Student: The target is a bacterial PIN domain-containing protein, possibly just one domain of it: MRDKVFLDTNVIVYLFDKSEDKKHKTAKELFNKCVLERELFISAQVINEFVVIASQKIKNPLSLEEIKKRIAFLSDAAIVVNISLATCNSAINLKSQHKISYWDALIAASALENKCAVLYTEDLHNGLVINDKLSVSNPFL

The starting binder is a nanobody: QVQLQESGGGLVQAGGSLRLSCAASGSVIHITLSGWYRQAPGKQREFVAISMFDAPDYAGSVKGRFTISRDNAKNTVYLQMNSLEPEDTAVYYCNVLRNRRNYWGQGTQVTVSA

Backbone model:
């Protein structure tokens, strides 16, 4: 049985952004280890945020055609989960409980809904445990 | 289902070269993430090389000497091993990720004599 892990958008962005040399290398190493040893999850939110960030905000923006190829690669390696009204309601509760942004709470809610043991992200407090079930880990520290 | 078959192993003197091949059959059409691992007797299996979307990565001990490549038309992954050392002696396994599943070959023995 393989533990389920969830990757936040920032990990995915660093995976494909060569301009952040150290974090790019770390993201590749983490991704490769996860696909080999774990069951890997991302959500539609991660994909949507990746499209915006990679096309507009990183130092060397990707074309939409390049982004489509990366999304195809991600879908081959990871389970891409949908976001439902139930997911959103769970996120509202988590935002209240942990004083985090709604968008971070929605990532965490998606991970919990899919029974992930670990959420990899740069943005939340490293070592936070949500609902005694989901461990938040910052792989870039 | 994907089946992987390694070939190209054997006995070679230190300083020599070998090229390992890993042919994938079954339902695999595109090899987008693949790698090579090795295991010496009494030791844990260790990472050698990995190829994902773009540039490959290598273990420090083989960087500059080994090159991973692939031929998608033949569904085959390669490991070119140059400047071989006795420490490279191991069973080499290829790995392919497809549709969120890892597939492994049976391994091919590489023995490097002093």

Where do they meet?

Tutor: On a mostly helical surface, where the target's hydrophobic Leu15, Phe31, Val35, Leu36 and Phe73 lie among charged Lys18, Lys28, Arg70 and Asp76. The binder uses its three CDR loops and some framework residues. Numbering runs sequentially along each chain, without an antibody scheme. Every structure and binding effect here is computed, not measured.

Student: Each trial is compared with the best design so far, the baseline. What comes of the binder replacements Ala55 to Val, Leu97 to Lys and Asn102 to Val?

Tutor: Predicted binding is weaker. In CDR3, Lys97 gains hydrogen bonds to the target backbone while Val102 gives one up. CDR2 loses Ala55's backbone hydrogen bond to target Lys28 and Asp54's salt bridge to target Lys18. The blame cannot be assigned to one replacement.

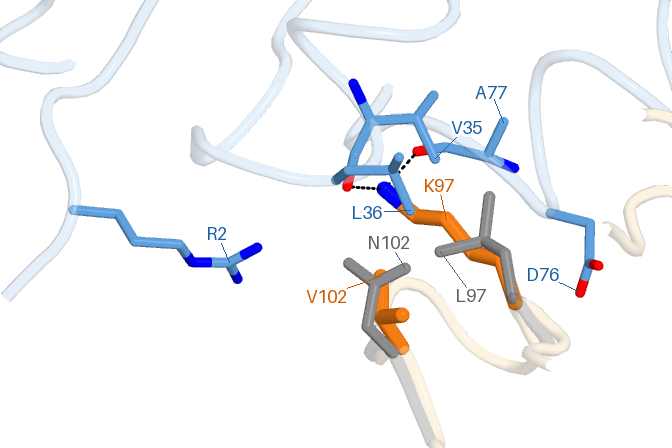
Leu97 to Lys and Asn102 to Val near target Val35, Leu36 and Ala77, with old side chains gray, new ones orange and target residues blue. Here and below, any dashes link polar atoms that lie close in one sampled model; the discussion ignores those that don't recur across predictions.

Student: And Asp54 to Gln, Ala55 to Tyr and Leu97 to Val?

Tutor: Predicted binding is about the same, so the baseline stays. Tyr55 lies against target Phe16, Lys18, His24 and Lys28, but Asp54's salt bridges disappear and the shorter Val97 misses target Ala77. Gains and losses may cancel.

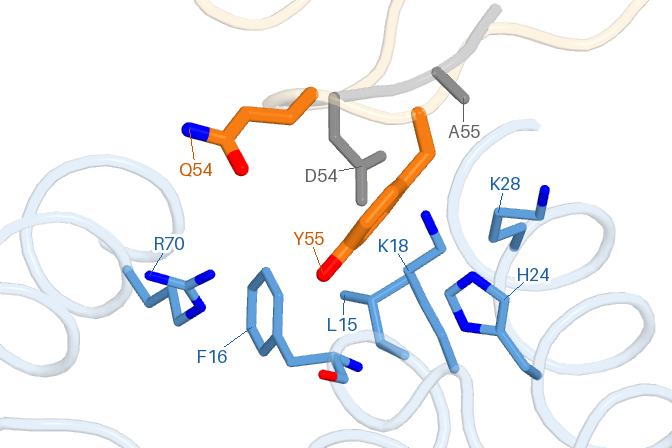
Ala55 to Tyr and Asp54 to Gln near target Phe16, Lys18, His24 and Lys28.

Student: What about Asp57 to Thr in CDR2?

Tutor: It leaves predicted binding essentially unchanged. Thr57 hydrogen-bonds to target Lys28, which the aspartate only grazes, but binder Asp54 loses its salt bridge to target Lys18.

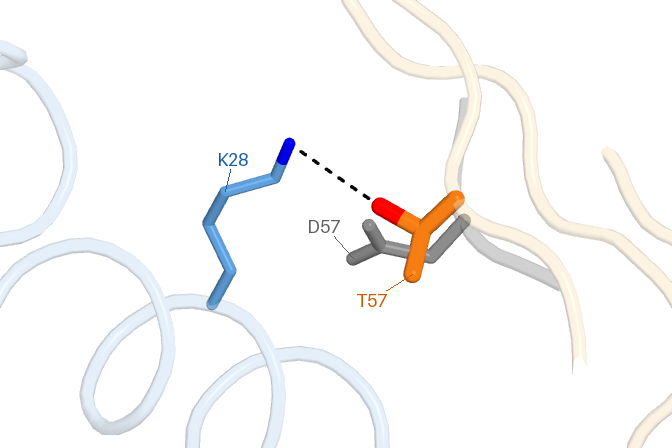
Asp57 to Thr beside target Lys28.

Student: Asn99 to Ala, in CDR3?

Tutor: Predicted binding holds level. This position bonds to target Asp76 through its backbone, which alanine also supplies. The starting design remains the baseline.

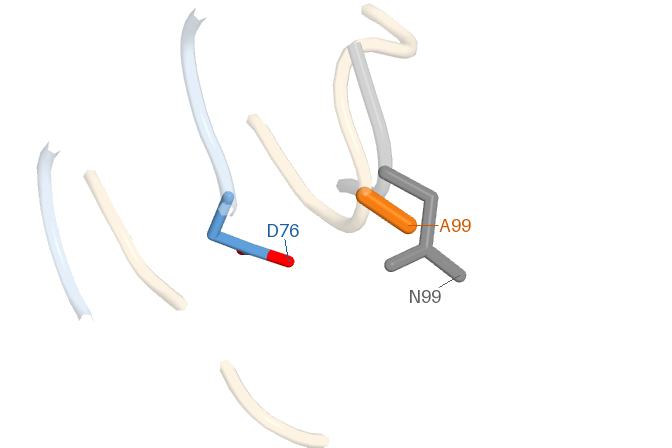
Asn99 to Ala beside target Asp76.

Student: How does Asp57 to Trp fare?

Tutor: Predicted binding is stronger, and this becomes the baseline. Where aspartate hardly reaches the target, the broad indole rests on its Lys28, Glu29 and Asn32. Framework Tyr37 also gains a hydrogen bond to target Asn32. Since threonine brings no gain, covering surface probably matters more than removing the charge.

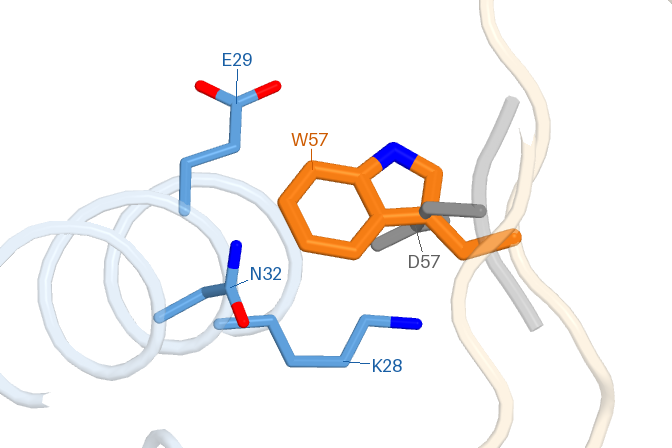
Asp57 to Trp near target Lys28, Glu29 and Asn32.

Student: And the binder's Thr32 to Tyr, in CDR1?

Tutor: That gives stronger predicted binding and is carried forward. Threonine touches target Phe73, while tyrosine covers both Phe73 and Ala72, plausibly burying more hydrophobic surface.

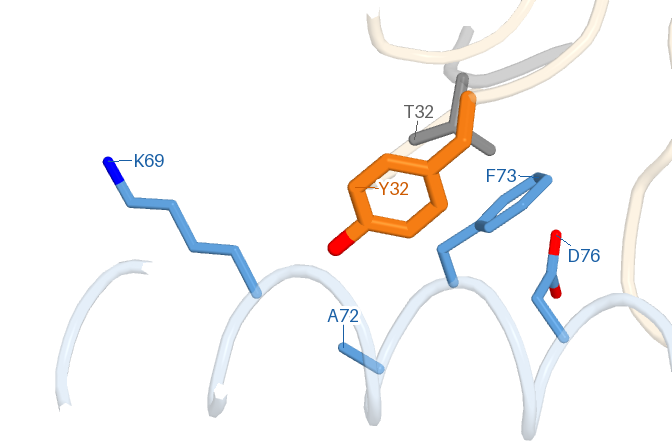
Thr32 to Tyr near target Ala72 and Phe73.

Student: What happens with Ile50 to Thr and Arg100 to His?

Tutor: Predicted binding is far weaker. In CDR2, the smaller Thr50 scarcely reaches target Asn32, and binder Tyr37 loses its hydrogen bond there. Binder Trp57 also leaves target Lys28. In CDR3, His100 adds hydrogen bonds to the target backbone but loses contact with target Ala77. Lost packing may outweigh the new bonds, though either replacement could be responsible.

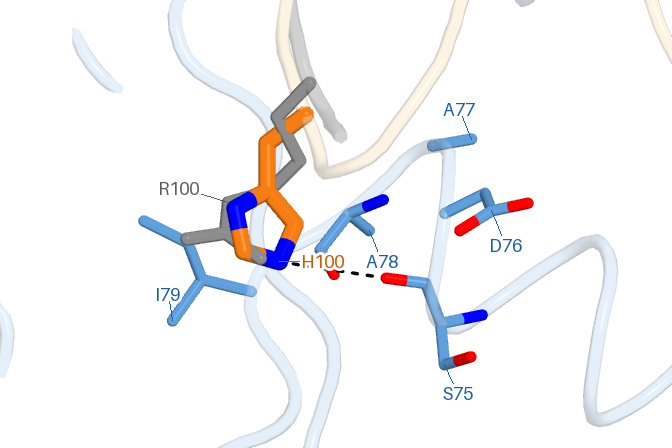
Arg100 to His along target Ser75 to Ile79.

Student: Arg98 to Gln, in CDR3?

Tutor: There is little change in predicted binding, and the baseline keeps arginine. A salt bridge to target Asp76 becomes a hydrogen bond, suggesting that a neutral polar partner is enough.

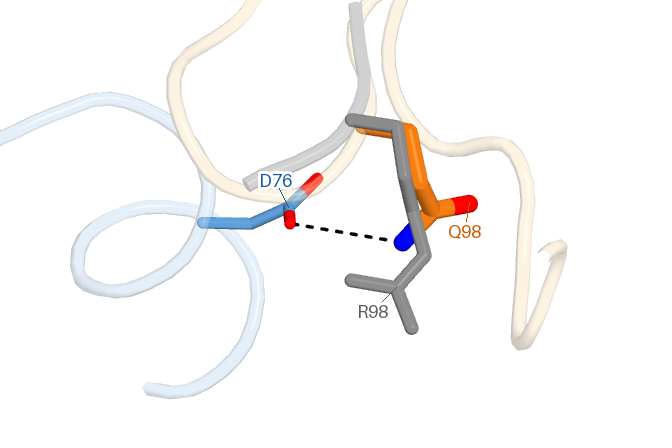
Arg98 to Gln beside target Asp76.

Student: What about Tyr32 to Arg, Phe53 to Trp and Arg98 to Tyr?

Tutor: Together they make predicted binding much weaker. Arg32 forms a salt bridge with target Asp76, but that aspartate loses its links to binder positions 98 and 99. In CDR2, Trp53 reaches target Leu15 and Phe16, while neighboring Asp54 loses a salt bridge to target Arg70. Disrupted polar contacts are one possible cause.

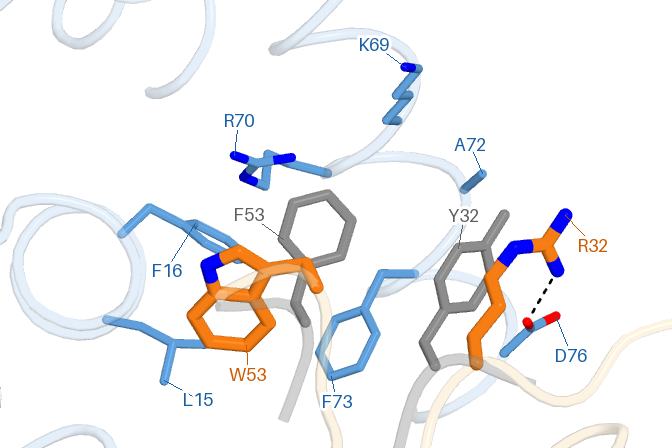
Phe53 to Trp and Tyr32 to Arg near target Phe16, Arg70, Phe73 and Asp76.

Student: And Phe53 to Gln alone?

Tutor: Predicted binding is weaker. Glutamine still touches target Arg70 and Phe73, but trades packing against target Lys69 for a hydrogen bond to its backbone. A polar amide is probably a poorer partner for this aromatic patch.

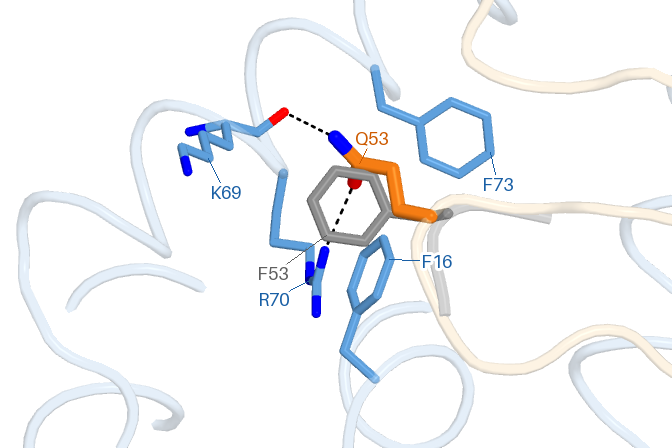
Phe53 to Gln near target Lys69, Arg70 and Phe73.

Student: What comes of Phe53 to Leu, Ala55 to Ile and Arg98 to Gln?

Tutor: Predicted binding is stronger, and all three join the baseline. Leu53 stays against target Arg70 and Phe73, Ile55 reaches target Lys18 where alanine offers little contact, and Gln98 only brushes target Asp76. Since Arg98 to Gln is neutral alone, the CDR2 pair is the likelier source, but their shares are unknown.

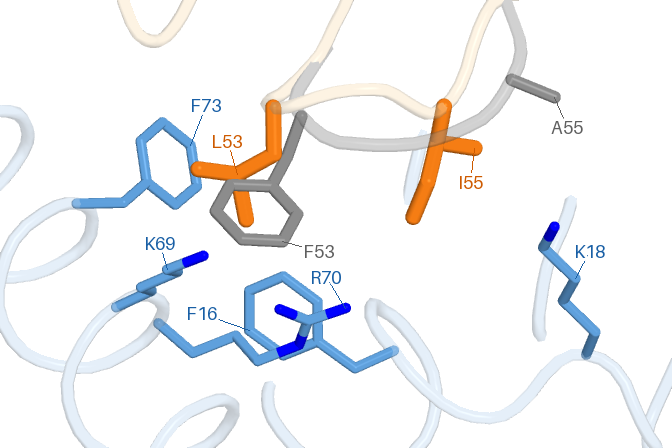
Phe53 to Leu and Ala55 to Ile near target Lys18, Arg70 and Phe73.

Student: Tyr32 to Arg with Gln98 to Phe?

Tutor: The pair gives weaker predicted binding. Arg32 keeps tyrosine's packing partners and adds a salt bridge to target Asp76, but Phe98 finds no lasting contact, and binder Asn99 loses its backbone bond to that aspartate. Both trials combining Arg32 with an aromatic at 98 lose this bond, so it may matter.

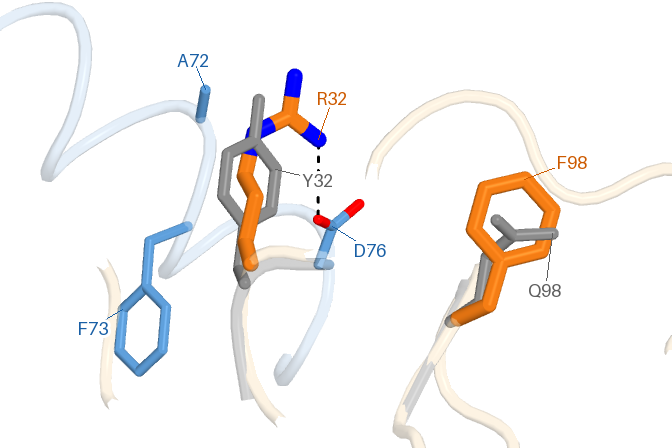
Tyr32 to Arg and Gln98 to Phe near target Ala72, Phe73 and Asp76.

Student: How about Met52 to Ile, in CDR2?

Tutor: Predicted binding hardly moves, so methionine stays. Isoleucine keeps target Phe73 and exchanges Leu15 and Phe16 for Phe31, apparently an even trade of hydrophobic contacts.

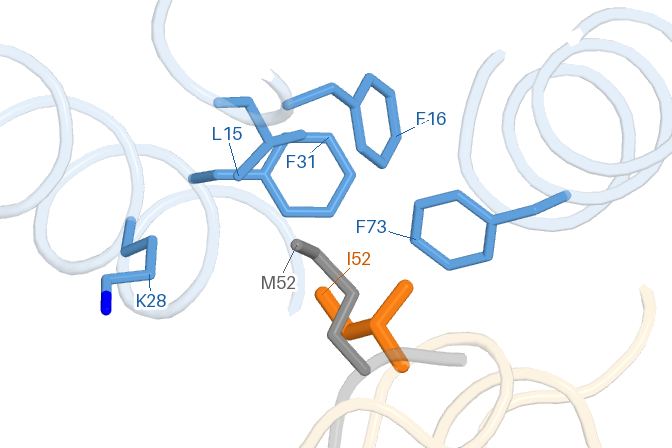
Met52 to Ile near target Leu15, Phe16, Phe31 and Phe73.

Student: And Leu33 to Met with Asn102 to Val?

Tutor: Stronger predicted binding makes this the baseline. In CDR1, Leu33 touches target Val35, whereas flexible Met33 reaches target Phe31, Asn32 and Phe73. Val102 replaces a hydrogen bond to target Val35 with packing against it, keeping contact with Leu36. Both seem suited to this hydrophobic stretch, but neither is tested alone.

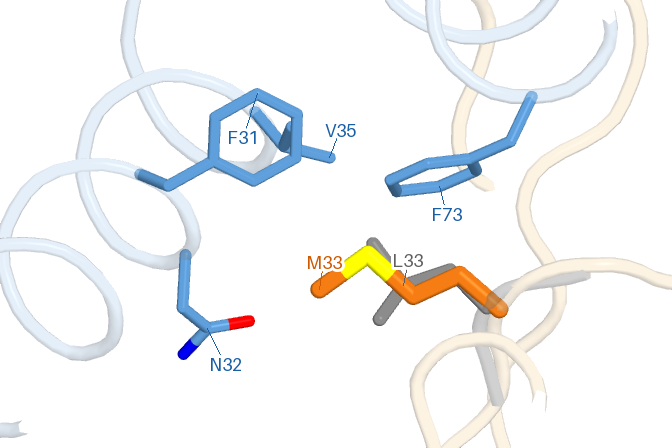
Leu33 to Met near target Phe31, Asn32, Val35 and Phe73.

Student: Ile50 to Val and Leu53 to Met?

Tutor: Predicted binding is much the same, and neither is kept. Val50 largely withdraws from target Asn32, while Met53 holds target Arg70 and Phe73 and swaps Phe16 for Lys69. So reduced contact at position 50 need not be costly.

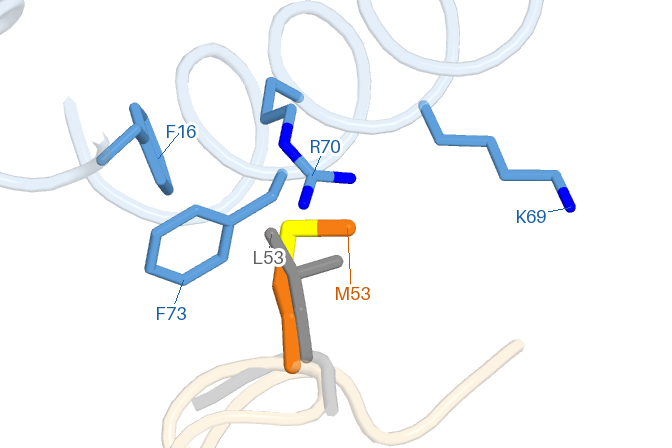
Leu53 to Met near target Phe16, Lys69, Arg70 and Phe73.

Student: What does Gln98 to Ala do?

Tutor: It makes predicted binding weaker. In this baseline Gln98 hydrogen-bonds to target Asp76, and alanine's methyl group cannot, which likely contributes to the loss.

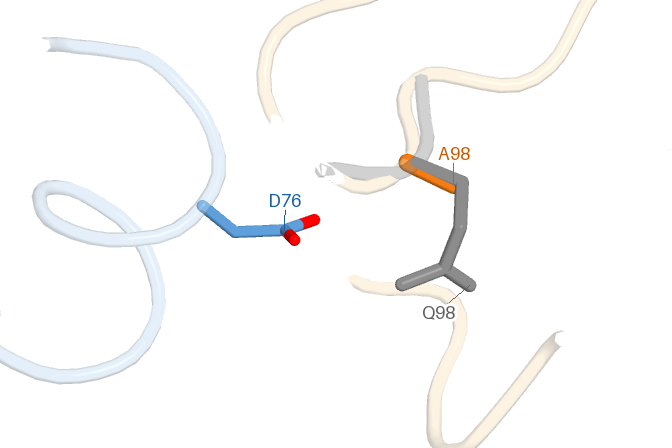
Gln98 to Ala beside target Asp76.

Student: Leu53 to Val with Asn99 to Gln?

Tutor: Predicted binding is similar, so the baseline stands. Val53 keeps target Phe73 and trades Phe16 and Arg70 for Lys69, while binder Ile55 picks up Phe16. Gln99 preserves the backbone bond to target Asp76. Gln98 loses its own bond there, and the contacts do not settle why that is tolerated here.

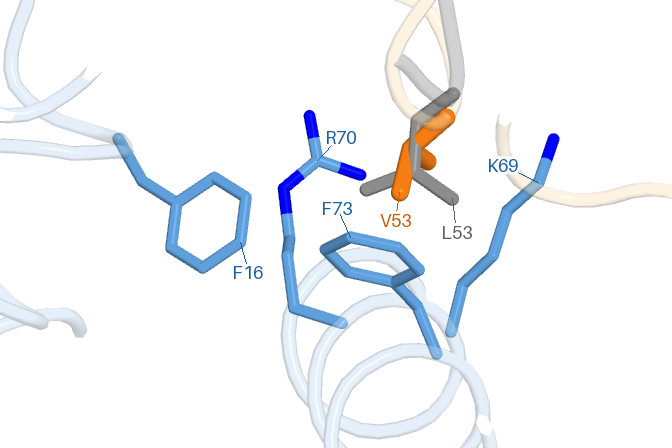
Leu53 to Val near target Phe16, Lys69, Arg70 and Phe73.

Student: What about Leu53 to Tyr, Leu97 to Trp and Arg100 to Ile?

Tutor: Predicted binding is far weaker. Tyr53 adds a hydrogen bond to target Arg70, but the binder shifts on the surface. Its positions 97 and 100 both leave target Ala77, and Met33 loses target Phe31 and Asn32. The larger rings may crowd the interface, though no replacement is isolated.

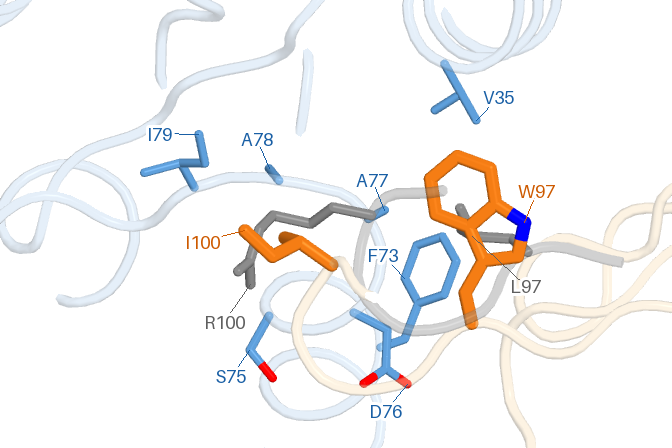
Arg100 to Ile and Leu97 to Trp near target Val35, Asp76, Ala77 and Ile79.

Student: Which design is best overall?

Tutor: The one carrying Thr32 to Tyr, Leu33 to Met, Phe53 to Leu, Ala55 to Ile, Asp57 to Trp, Arg98 to Gln and Asn102 to Val. Its predicted binding is far stronger than the starting design's, and its interface is modelled with confidence: QVQLQESGGGLVQAGGSLRLSCAASGSVIHIYMSGWYRQAPGKQREFVAISMLDIPWYAGSVKGRFTISRDNAKNTVYLQMNSLEPEDTAVYYCNVLQNRRVYWGQGTQVTVSA

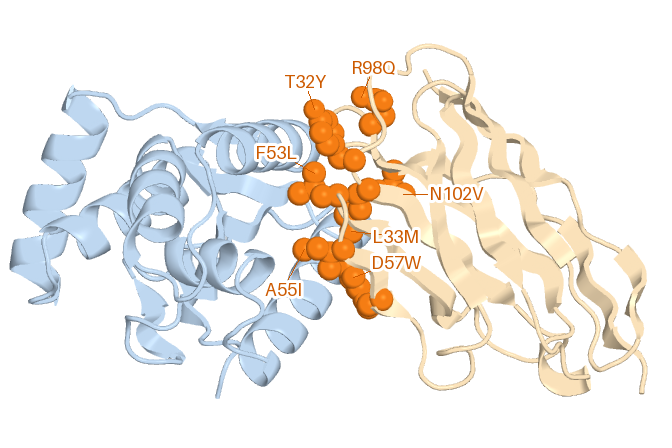
The whole final complex, with the target pale blue, the binder pale orange and side chains that differ from the start as orange spheres.

Student: So what does this target want from a binder?

Tutor: The predictions favor hydrophobic cover around target Phe73, supplied by an aromatic at binder position 32, methionine at 33 and nonpolar side chains at 52 and 53. A broad ring at 57 covers target Lys28. The best design also sets Ile55 against target Lys18, Tyr37 and Ile50 against target Asn32, and Leu97 and Val102 against target Val35.

At target Asp76, they favor a long polar side chain at binder position 98 and backbone hydrogen bonds from 99 and 100. The side chain at 99 can vary, while Arg100 lies along target Ala77 to Ile79.

They argue against glutamine at 53 and alanine at 98. Less certainly, because these replacements come in groups, they disfavor Arg32 with an aromatic at 98, tryptophan or tyrosine at 53, lysine or tryptophan at 97, and replacing Arg100. An extra hydrogen bond or salt bridge is, by itself, no assurance of stronger predicted binding.